Biochemist: The site is a stretch of helix and loop where charged and amide side chains mingle with leucines and valines. A binder has to cover the greasy parts without stranding polar groups away from water. The target is phosphoribosylformylglycinamidine synthase from Heliomicrobium, possibly just one domain of it.

Target sequence: MVKAKVIITVKTGFRDPQREALEQRLRKGGEGSNPRAASSPLFTRNGSGLPAAPAIPVVPAGLRTGRYVEFLVDTDDMEAARRQAEEFCRQRLLNEVLEAFTCEIEPLSN

Starting nanobody: QVQLQESGGGLVQPGGSLRLSCAASGTTLSLNVVGWYRQAPGKERELVASINALDHTLYAESVEGRFTISRDNVKNTLYLQMNSLKPEDTAMYYCRDNATKSWGQGTQVTVSS

In silico complex, binder last:
Amino acid sequence: MVKAKVIITVKTGFRDPQREALEQRLRKGGEGSNPRAASSPLFTRNGSGLPAAPAIPVVPAGLRTGRYVEFLVDTDDMEAARRQAEEFCRQRLLNEVLEAFTCEIEPLSN
Amino acid sequence: QVQLQESGGGLVQPGGSLRLSCAASGTTLSLNVVGWYRQAPGKERELVASINALDHTLYAESVEGRFTISRDNVKNTLYLQMNSLKPEDTAMYYCRDNATKSWGQGTQVTVSS
Repeated sequence: MVKAKVIITVKTGFRDPQREALEQRLRKGGEGSNPRAASSPLFTRNGSGLPAAPAIPVVPAGLRTGRYVEFLVDTDDMEAARRQAEEFCRQRLLNEVLEAFTCEIEPLSN
Repeated sequence: QVQLQESGGGLVQPGGSLRLSCAASGTTLSLNVVGWYRQAPGKERELVASINALDHTLYAESVEGRFTISRDNVKNTLYLQMNSLKPEDTAMYYCRDNATKSWGQGTQVTVSS
């Protein structure tokens, strides 16, 4: 038996309402989050008040979301396992008109 | 033998509603990726809505918020609830079962003012 590890995402260039909603929430939270905290008189203890450099943007570039599914395939033939796993995905888990997927096959048997 | 039979199409005024049905035999819709497609005269067939075995749904941008795909596992029937219909929704509507690569014969939806 082998393991199929599948990642499913909305195709690049297509709208993804869940990703868009998350980006909007992060953008609003980052823009409206206490912008005065670092510059208020209570926080200017050394007289500079300069904020630390940000580690990451409020909305990182290239943000994507997706689904992970894994399952076992009852065969030792890696190429047959890939074909069977991919066909299972197309039949039951995703629609390739709007979604893309990657499928990795991982041996389990000794 | 797989059979898909659409029904529920008709003539409706803009802003109206229709509910399409697709009764299936020879396949179990709840286990498969199934969906509604439409084809207007002179255009290519396009995906309208899709639902998979995990009940995840996908919609074309043009129908998002107006149409709802669902299914009844006991009756083995796929549905499309169409609200706020527009003249641009006029088309022949087909159901498809991706697991069997089967199509129904289609049901006509006409939205005219």

Structural biologist: The structures are all computed, and each change in binding reflects how a prediction model judges the interface, with nothing measured. Numbering is sequential along each chain, with no antibody scheme.

In the starting model, the binder's CDR1 lies against target Q91 through N95. CDR2 reaches target R67, R92, L93, N95, L98 and E99, while framework Y37 hydrogen-bonds to target N95 and framework L47 covers target V97 and L98.

Biochemist: Substitutions are always in the binder, then. What does N32L/H56R do, in CDR1 and CDR2?

Structural biologist: It is predicted to be strongly deleterious, so the starting design remains the current lead. Binder N32 hydrogen-bonds to target R92, and H56 to target R67, but the variant has no reliable placement. Leucine's side chain cannot hydrogen-bond, and arginine would bring positive charge near R67. Either could be responsible.

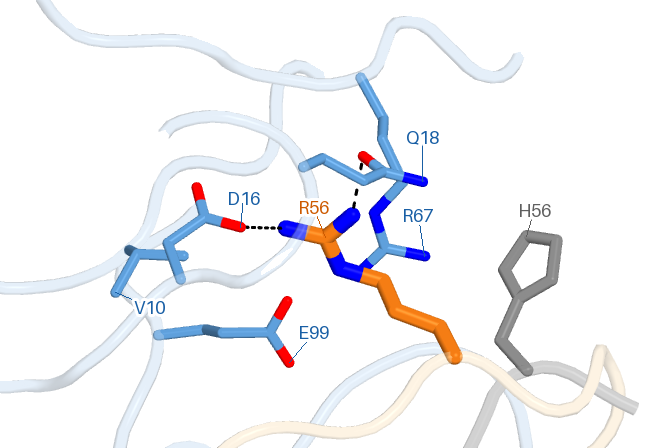
H56->R near target D16, R67 and E99, with the old side chain gray, the new one orange and target residues blue. Only one of the repeated predictions is pictured each time, with dashes for its possible hydrogen bonds; the text counts only contacts that most of the models share.

Biochemist: And N52->S/K101->G, in CDR2 and CDR3?

Structural biologist: That variant is a better predicted binder and becomes the current lead. Serine keeps the asparagine's contact with target L93, though here without its hydrogen bond to that backbone. Binder K101 only grazes target E87, and glycine has no lasting contact. Elsewhere, binder L54 now meets target R67, while H56 and L58 reach target D16. A smaller residue at 52 may let CDR2 settle closer, but neither substitution can be credited alone.

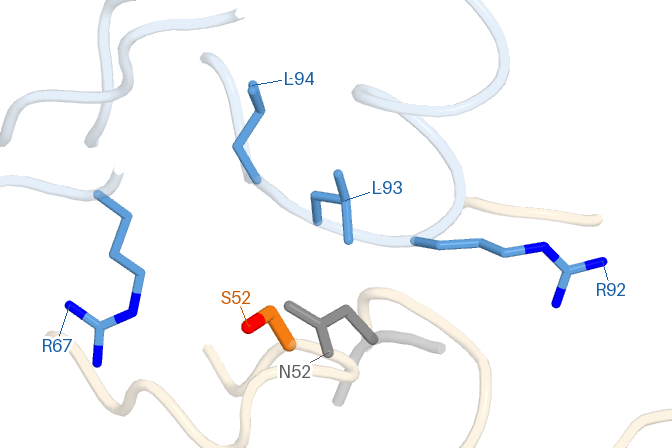
N52->S beside target R67, R92, L93 and L94.

Biochemist: What about N32->H by itself?

Structural biologist: It is predicted to be harmful. The asparagine's hydrogen bond to target R92 disappears, and histidine merely brushes Q91 and R92. The neighboring L31 backbone also loses its bond to R92, and the new L54 and H56 contacts go. The ring probably cannot reproduce the geometry of the small amide.

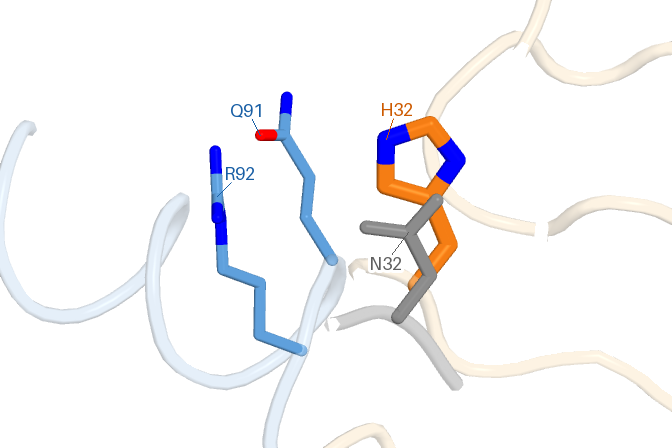
N32->H near target Q91 and R92.

Biochemist: How does A53->L/Y59->P fare, both in CDR2?

Structural biologist: It is a much poorer predicted binder. In the current lead, binder A53 sits against target R92 and Y59 against target P17, and they make backbone-to-backbone hydrogen bonds with R92 and R15, respectively. The variant yields no trustworthy complex. Leucine may crowd R92, or proline, which lacks a backbone NH, may distort the strand.

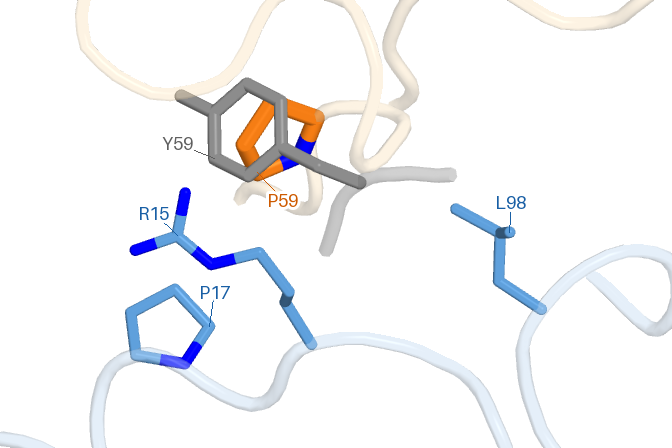
Y59->P near target R15, P17 and L98.

Biochemist: Suppose we take S52->E/Y59->S.

Structural biologist: That is predicted to be very harmful. Glutamate keeps the serine's contact with target L93 and adds a salt bridge to R67, and binder E64 pairs with target R15. However, S59 gives up target R15 and P17 and hardly reaches L98, binder L54 leaves target R67 and L93, and H56 loses its bond to D16. The salt bridges apparently fail to compensate for a displaced CDR2.

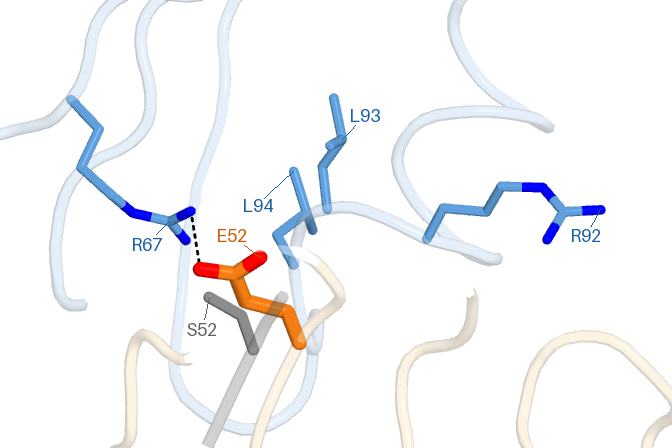
S52->E with target R67, R92, L93 and L94.

Biochemist: What happens with V33->T in CDR1?

Structural biologist: It is predicted to be beneficial, and joins S52 and G101 in the current lead. Valine nestles against target Q91 through N95, with a backbone hydrogen bond to Q91. Threonine keeps that bond and much of the packing, and adds hydrogen bonds to the backbone of R92, L93 and L94. It has nearly valine's shape, with a hydroxyl replacing a methyl, so it probably satisfies polar groups that valine merely covers. Binder N98 also comes against target Q91, and in this lead S52 bonds to the L93 backbone.

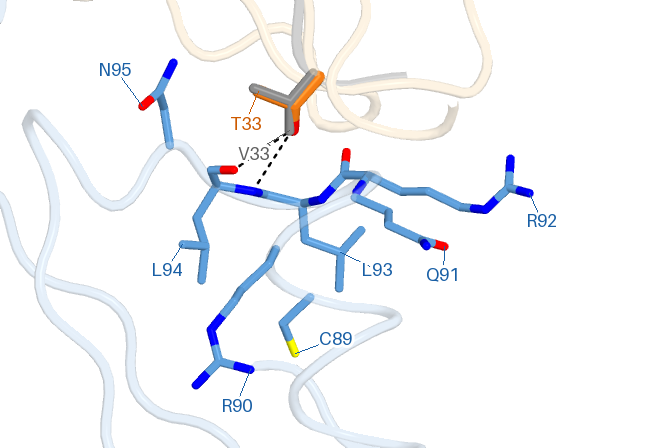
V33->T beside the target segment from C89 to N95.

Biochemist: And lengthening a CDR3 side chain with N98->Q?

Structural biologist: The substitution is predicted to be severely deleterious. Where asparagine rests against target Q91, glutamine hydrogen-bonds to N95 and to the backbone of R90, L94 and E96. Meanwhile binder T33 loses its bond to target L93, and L54 leaves R67. The longer amide may disturb the fit around T33, but these contacts do not readily explain so large a drop.

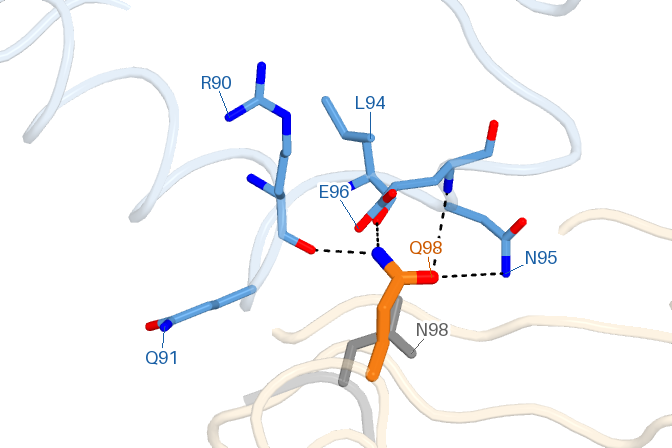
N98->Q with target R90, Q91, L94, N95 and E96.

Biochemist: What does Y59->L do alone?

Structural biologist: It is predicted to be neutral, and the current lead stays. The tyrosine's contact with target P17 and backbone bond to R15 vanish, leaving leucine just skimming L98. Some packing by binder T33 and L54 is lost too, while binder E61 and E64 engage target R15, perhaps compensating. The aromatic ring seems dispensable.

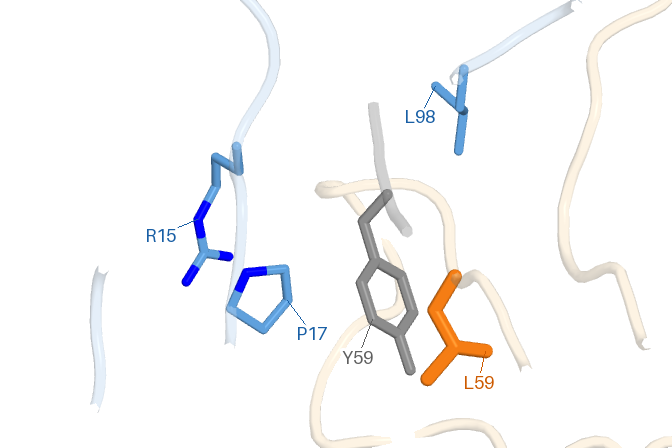
Y59->L near target R15, P17 and L98.

Biochemist: How about S50->R, at the start of CDR2?

Structural biologist: That makes a far poorer predicted binder. Serine lies against target N95 and hydrogen-bonds to it, whereas with arginine the model finds no convincing arrangement. A long, charged side chain probably has no room there.

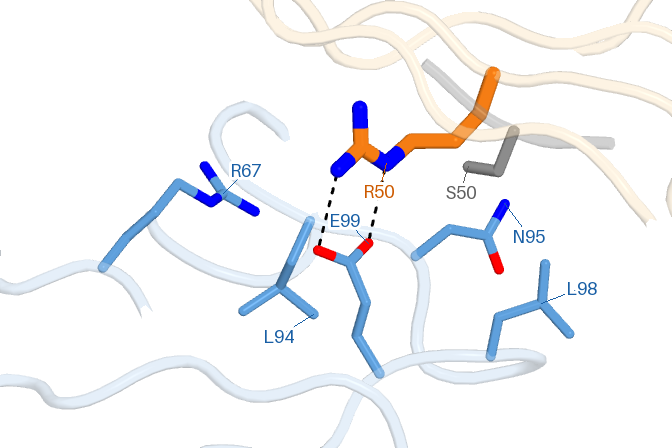
S50->R among target R67, L94, N95, L98 and E99.

Biochemist: And S50->T?

Structural biologist: It is predicted to be harmless, though it is not carried forward. Threonine preserves both the hydrogen bond and the packing with target N95, suggesting that a small hydroxyl residue is what fits. Binder H56 loses its bonds to target D16 and R67, and L54 its R67 contact, while E61 meets R15, all with little net effect.

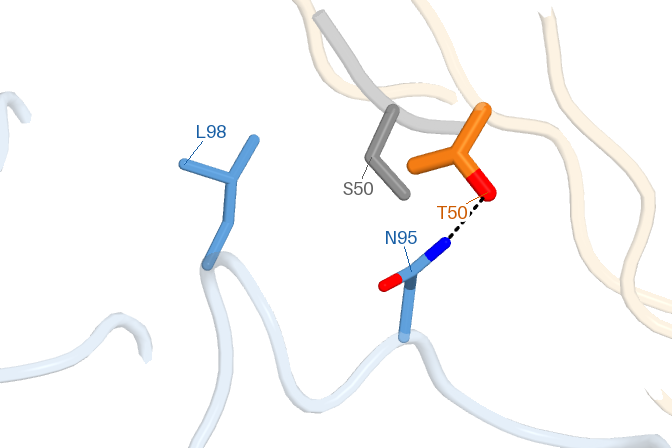
S50->T beside target N95 and L98.

Biochemist: Further along CDR2, what does L58->Y do?

Structural biologist: It is predicted to be highly deleterious. Leucine fits among target V10, D16, L98 and E99, and the tyrosine variant cannot be placed with confidence. The larger, rigid ring likely overfills that space.

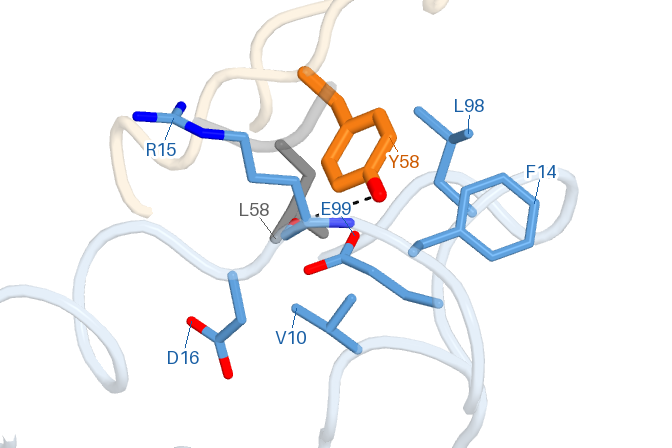
L58->Y amid target V10, F14, R15, D16, L98 and E99.

Biochemist: What comes of S52->G/Y59->R?

Structural biologist: The pair is predicted to be neutral, so the current lead is unchanged. Glycine gives up the serine's hydrogen bond and packing with target L93 and only grazes R92. Arginine trades the tyrosine's R15 and P17 contacts for a faint one with target L98. As with S50->T, binder H56 loses its hydrogen bonds and L54 leaves target R67, while E61 meets R15. Smallness may matter more at 52 than the hydroxyl, although the substitutions could offset each other.

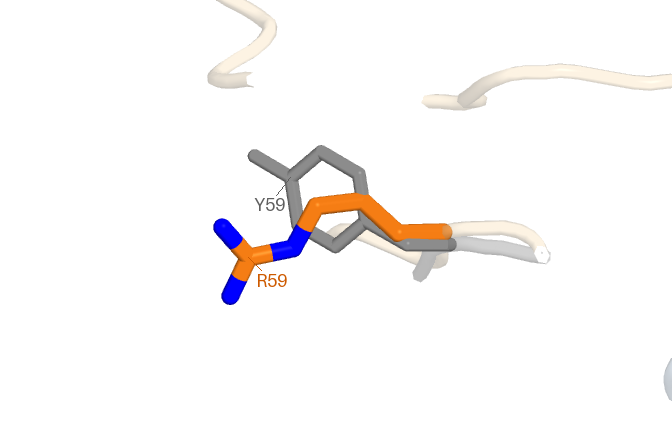
Y59->R, with the old binder laid onto the new pose and no target residue close enough to be drawn.

Biochemist: What if we introduce a charge with L58->E?

Structural biologist: It is a poorer predicted binder. Of the leucine's partners, glutamate keeps only target E99, which puts like charges close together. Binder L54, H56 and Y59 also lose contacts, while L47 and E61 gain some. Repulsion and lost hydrophobic contact with target V10 and L98 plausibly both contribute.

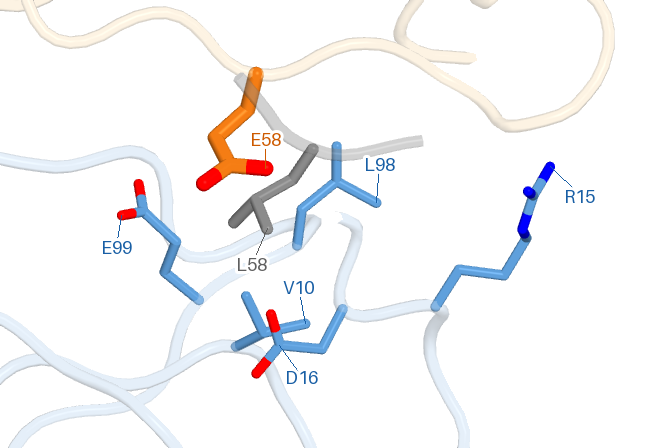
L58->E near target V10, R15, D16, L98 and E99.

Biochemist: And removing a charge from CDR2 with D55->Q?

Structural biologist: That is predicted to be neutral and is not kept. Aspartate scarcely reaches target Q18, and glutamine has no persistent partner, as expected of a position at the solvent-facing rim.

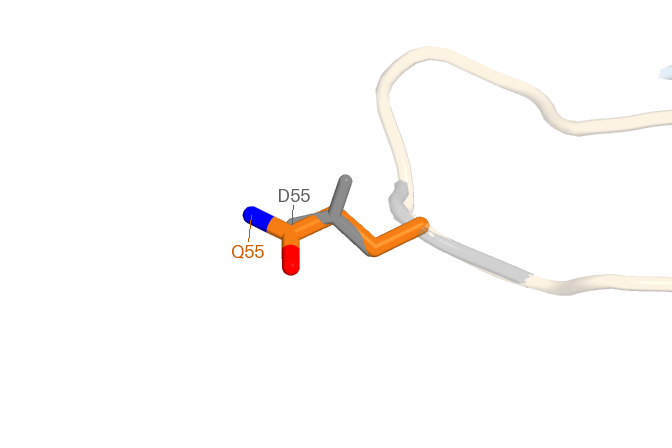
D55->Q, with no target residue close enough to be drawn.

Biochemist: How does L31->P/H56->Y turn out?

Structural biologist: It is predicted to be deleterious. In CDR1, proline retains the leucine's backbone hydrogen bond to target R92. Tyrosine still leans on target R67 but lacks the histidine's bonds to D16 and R67. Binder L58 also leaves D16, and Y59 leaves R15 and P17, though E64 meets R15. Neutral variants lose those histidine bonds too, so tyrosine's bulk or proline's rigidity may matter more.

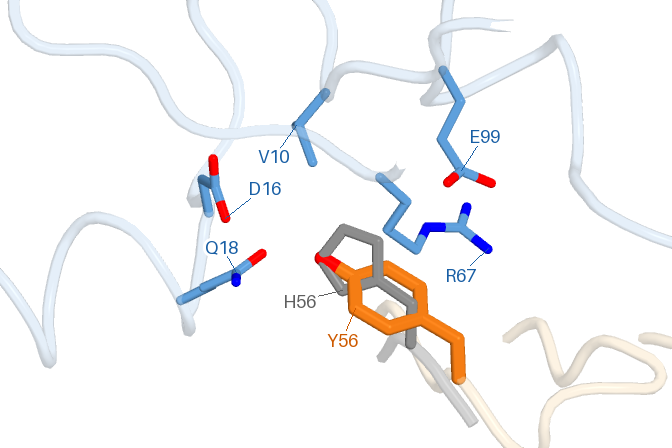
H56->Y near target V10, D16, Q18, R67 and E99.

Biochemist: What about S52->K/A99->S, in CDR2 and CDR3?

Structural biologist: The variant is a much poorer predicted binder. Binder S52 normally bonds to the target L93 backbone and A99 touches target Q91, but here no dependable pose emerges. Lysine may be too long, which would fit the glutamate variant, though A99->S cannot be excluded as a cause.

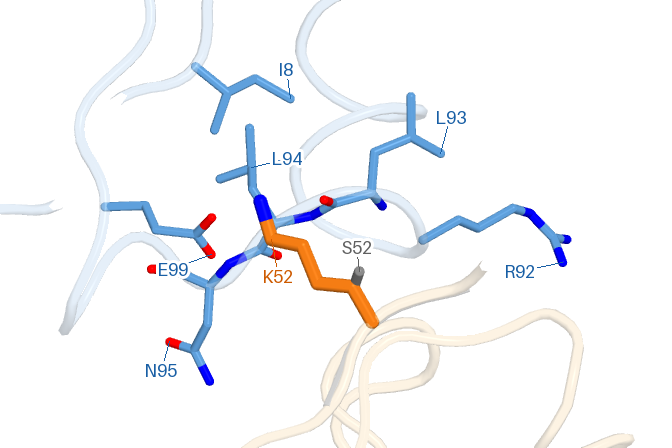
S52->K, with the variant laid onto the earlier design's pose, near target R92, L93, L94, N95 and E99.

Biochemist: And S50->Q/L58->V?

Structural biologist: Together they are predicted to be harmful. Glutamine still touches target N95 but loses the serine's hydrogen bond to it, reaching instead to L98 and bonding to E99. Valine keeps the leucine's contacts with target V10, L98 and E99 but falls short of D16. Either loss could matter.

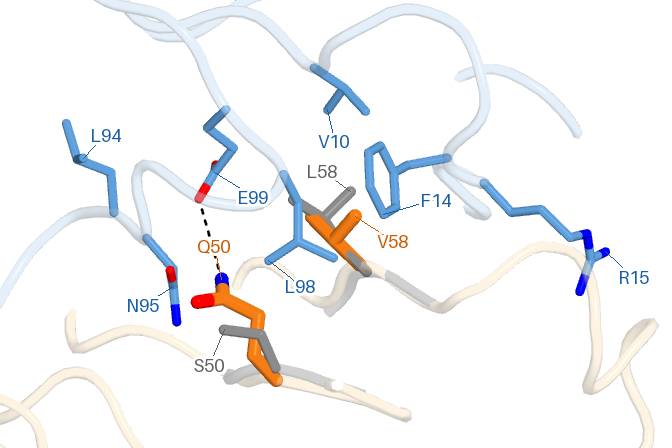
L58->V and S50->Q with target V10, N95, L98 and E99.

Biochemist: Which design comes out best overall?

Structural biologist: The one carrying V33->T/N52->S/K101->G. It is a far better predicted binder than the start, with a confidently modelled interface.

Its sequence is: QVQLQESGGGLVQPGGSLRLSCAASGTTLSLNTVGWYRQAPGKERELVASISALDHTLYAESVEGRFTISRDNVKNTLYLQMNSLKPEDTAMYYCRDNATGSWGQGTQVTVSS

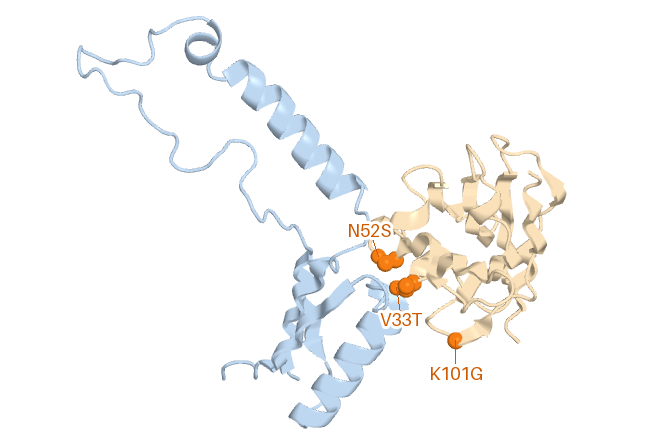
The whole final complex, with the target pale blue, the binder pale orange and side chains that differ from the start as orange spheres.

Biochemist: So what does this target want from a binder?

Structural biologist: The predictions favor compact polar side chains along target Q91 through N95: threonine at binder 33 for the backbone, asparagine at 32 for R92, serine or threonine at 50 for N95, and asparagine over glutamine at 98. Binder 58 suits a medium aliphatic residue, best leucine, against target V10 and L98. Small residues at 52 and 53 and histidine at 56 look safest, though that evidence comes from paired substitutions. Binder Y37 and L47 support the interface but are never varied, while 55 and 59 tolerate some change.

The predictions disfavor long side chains at 50 and probably 52, a ring at 32 or 58, and negative charge beside target E99. Extra hydrogen bonds or salt bridges appear to help only when the surrounding fit is preserved.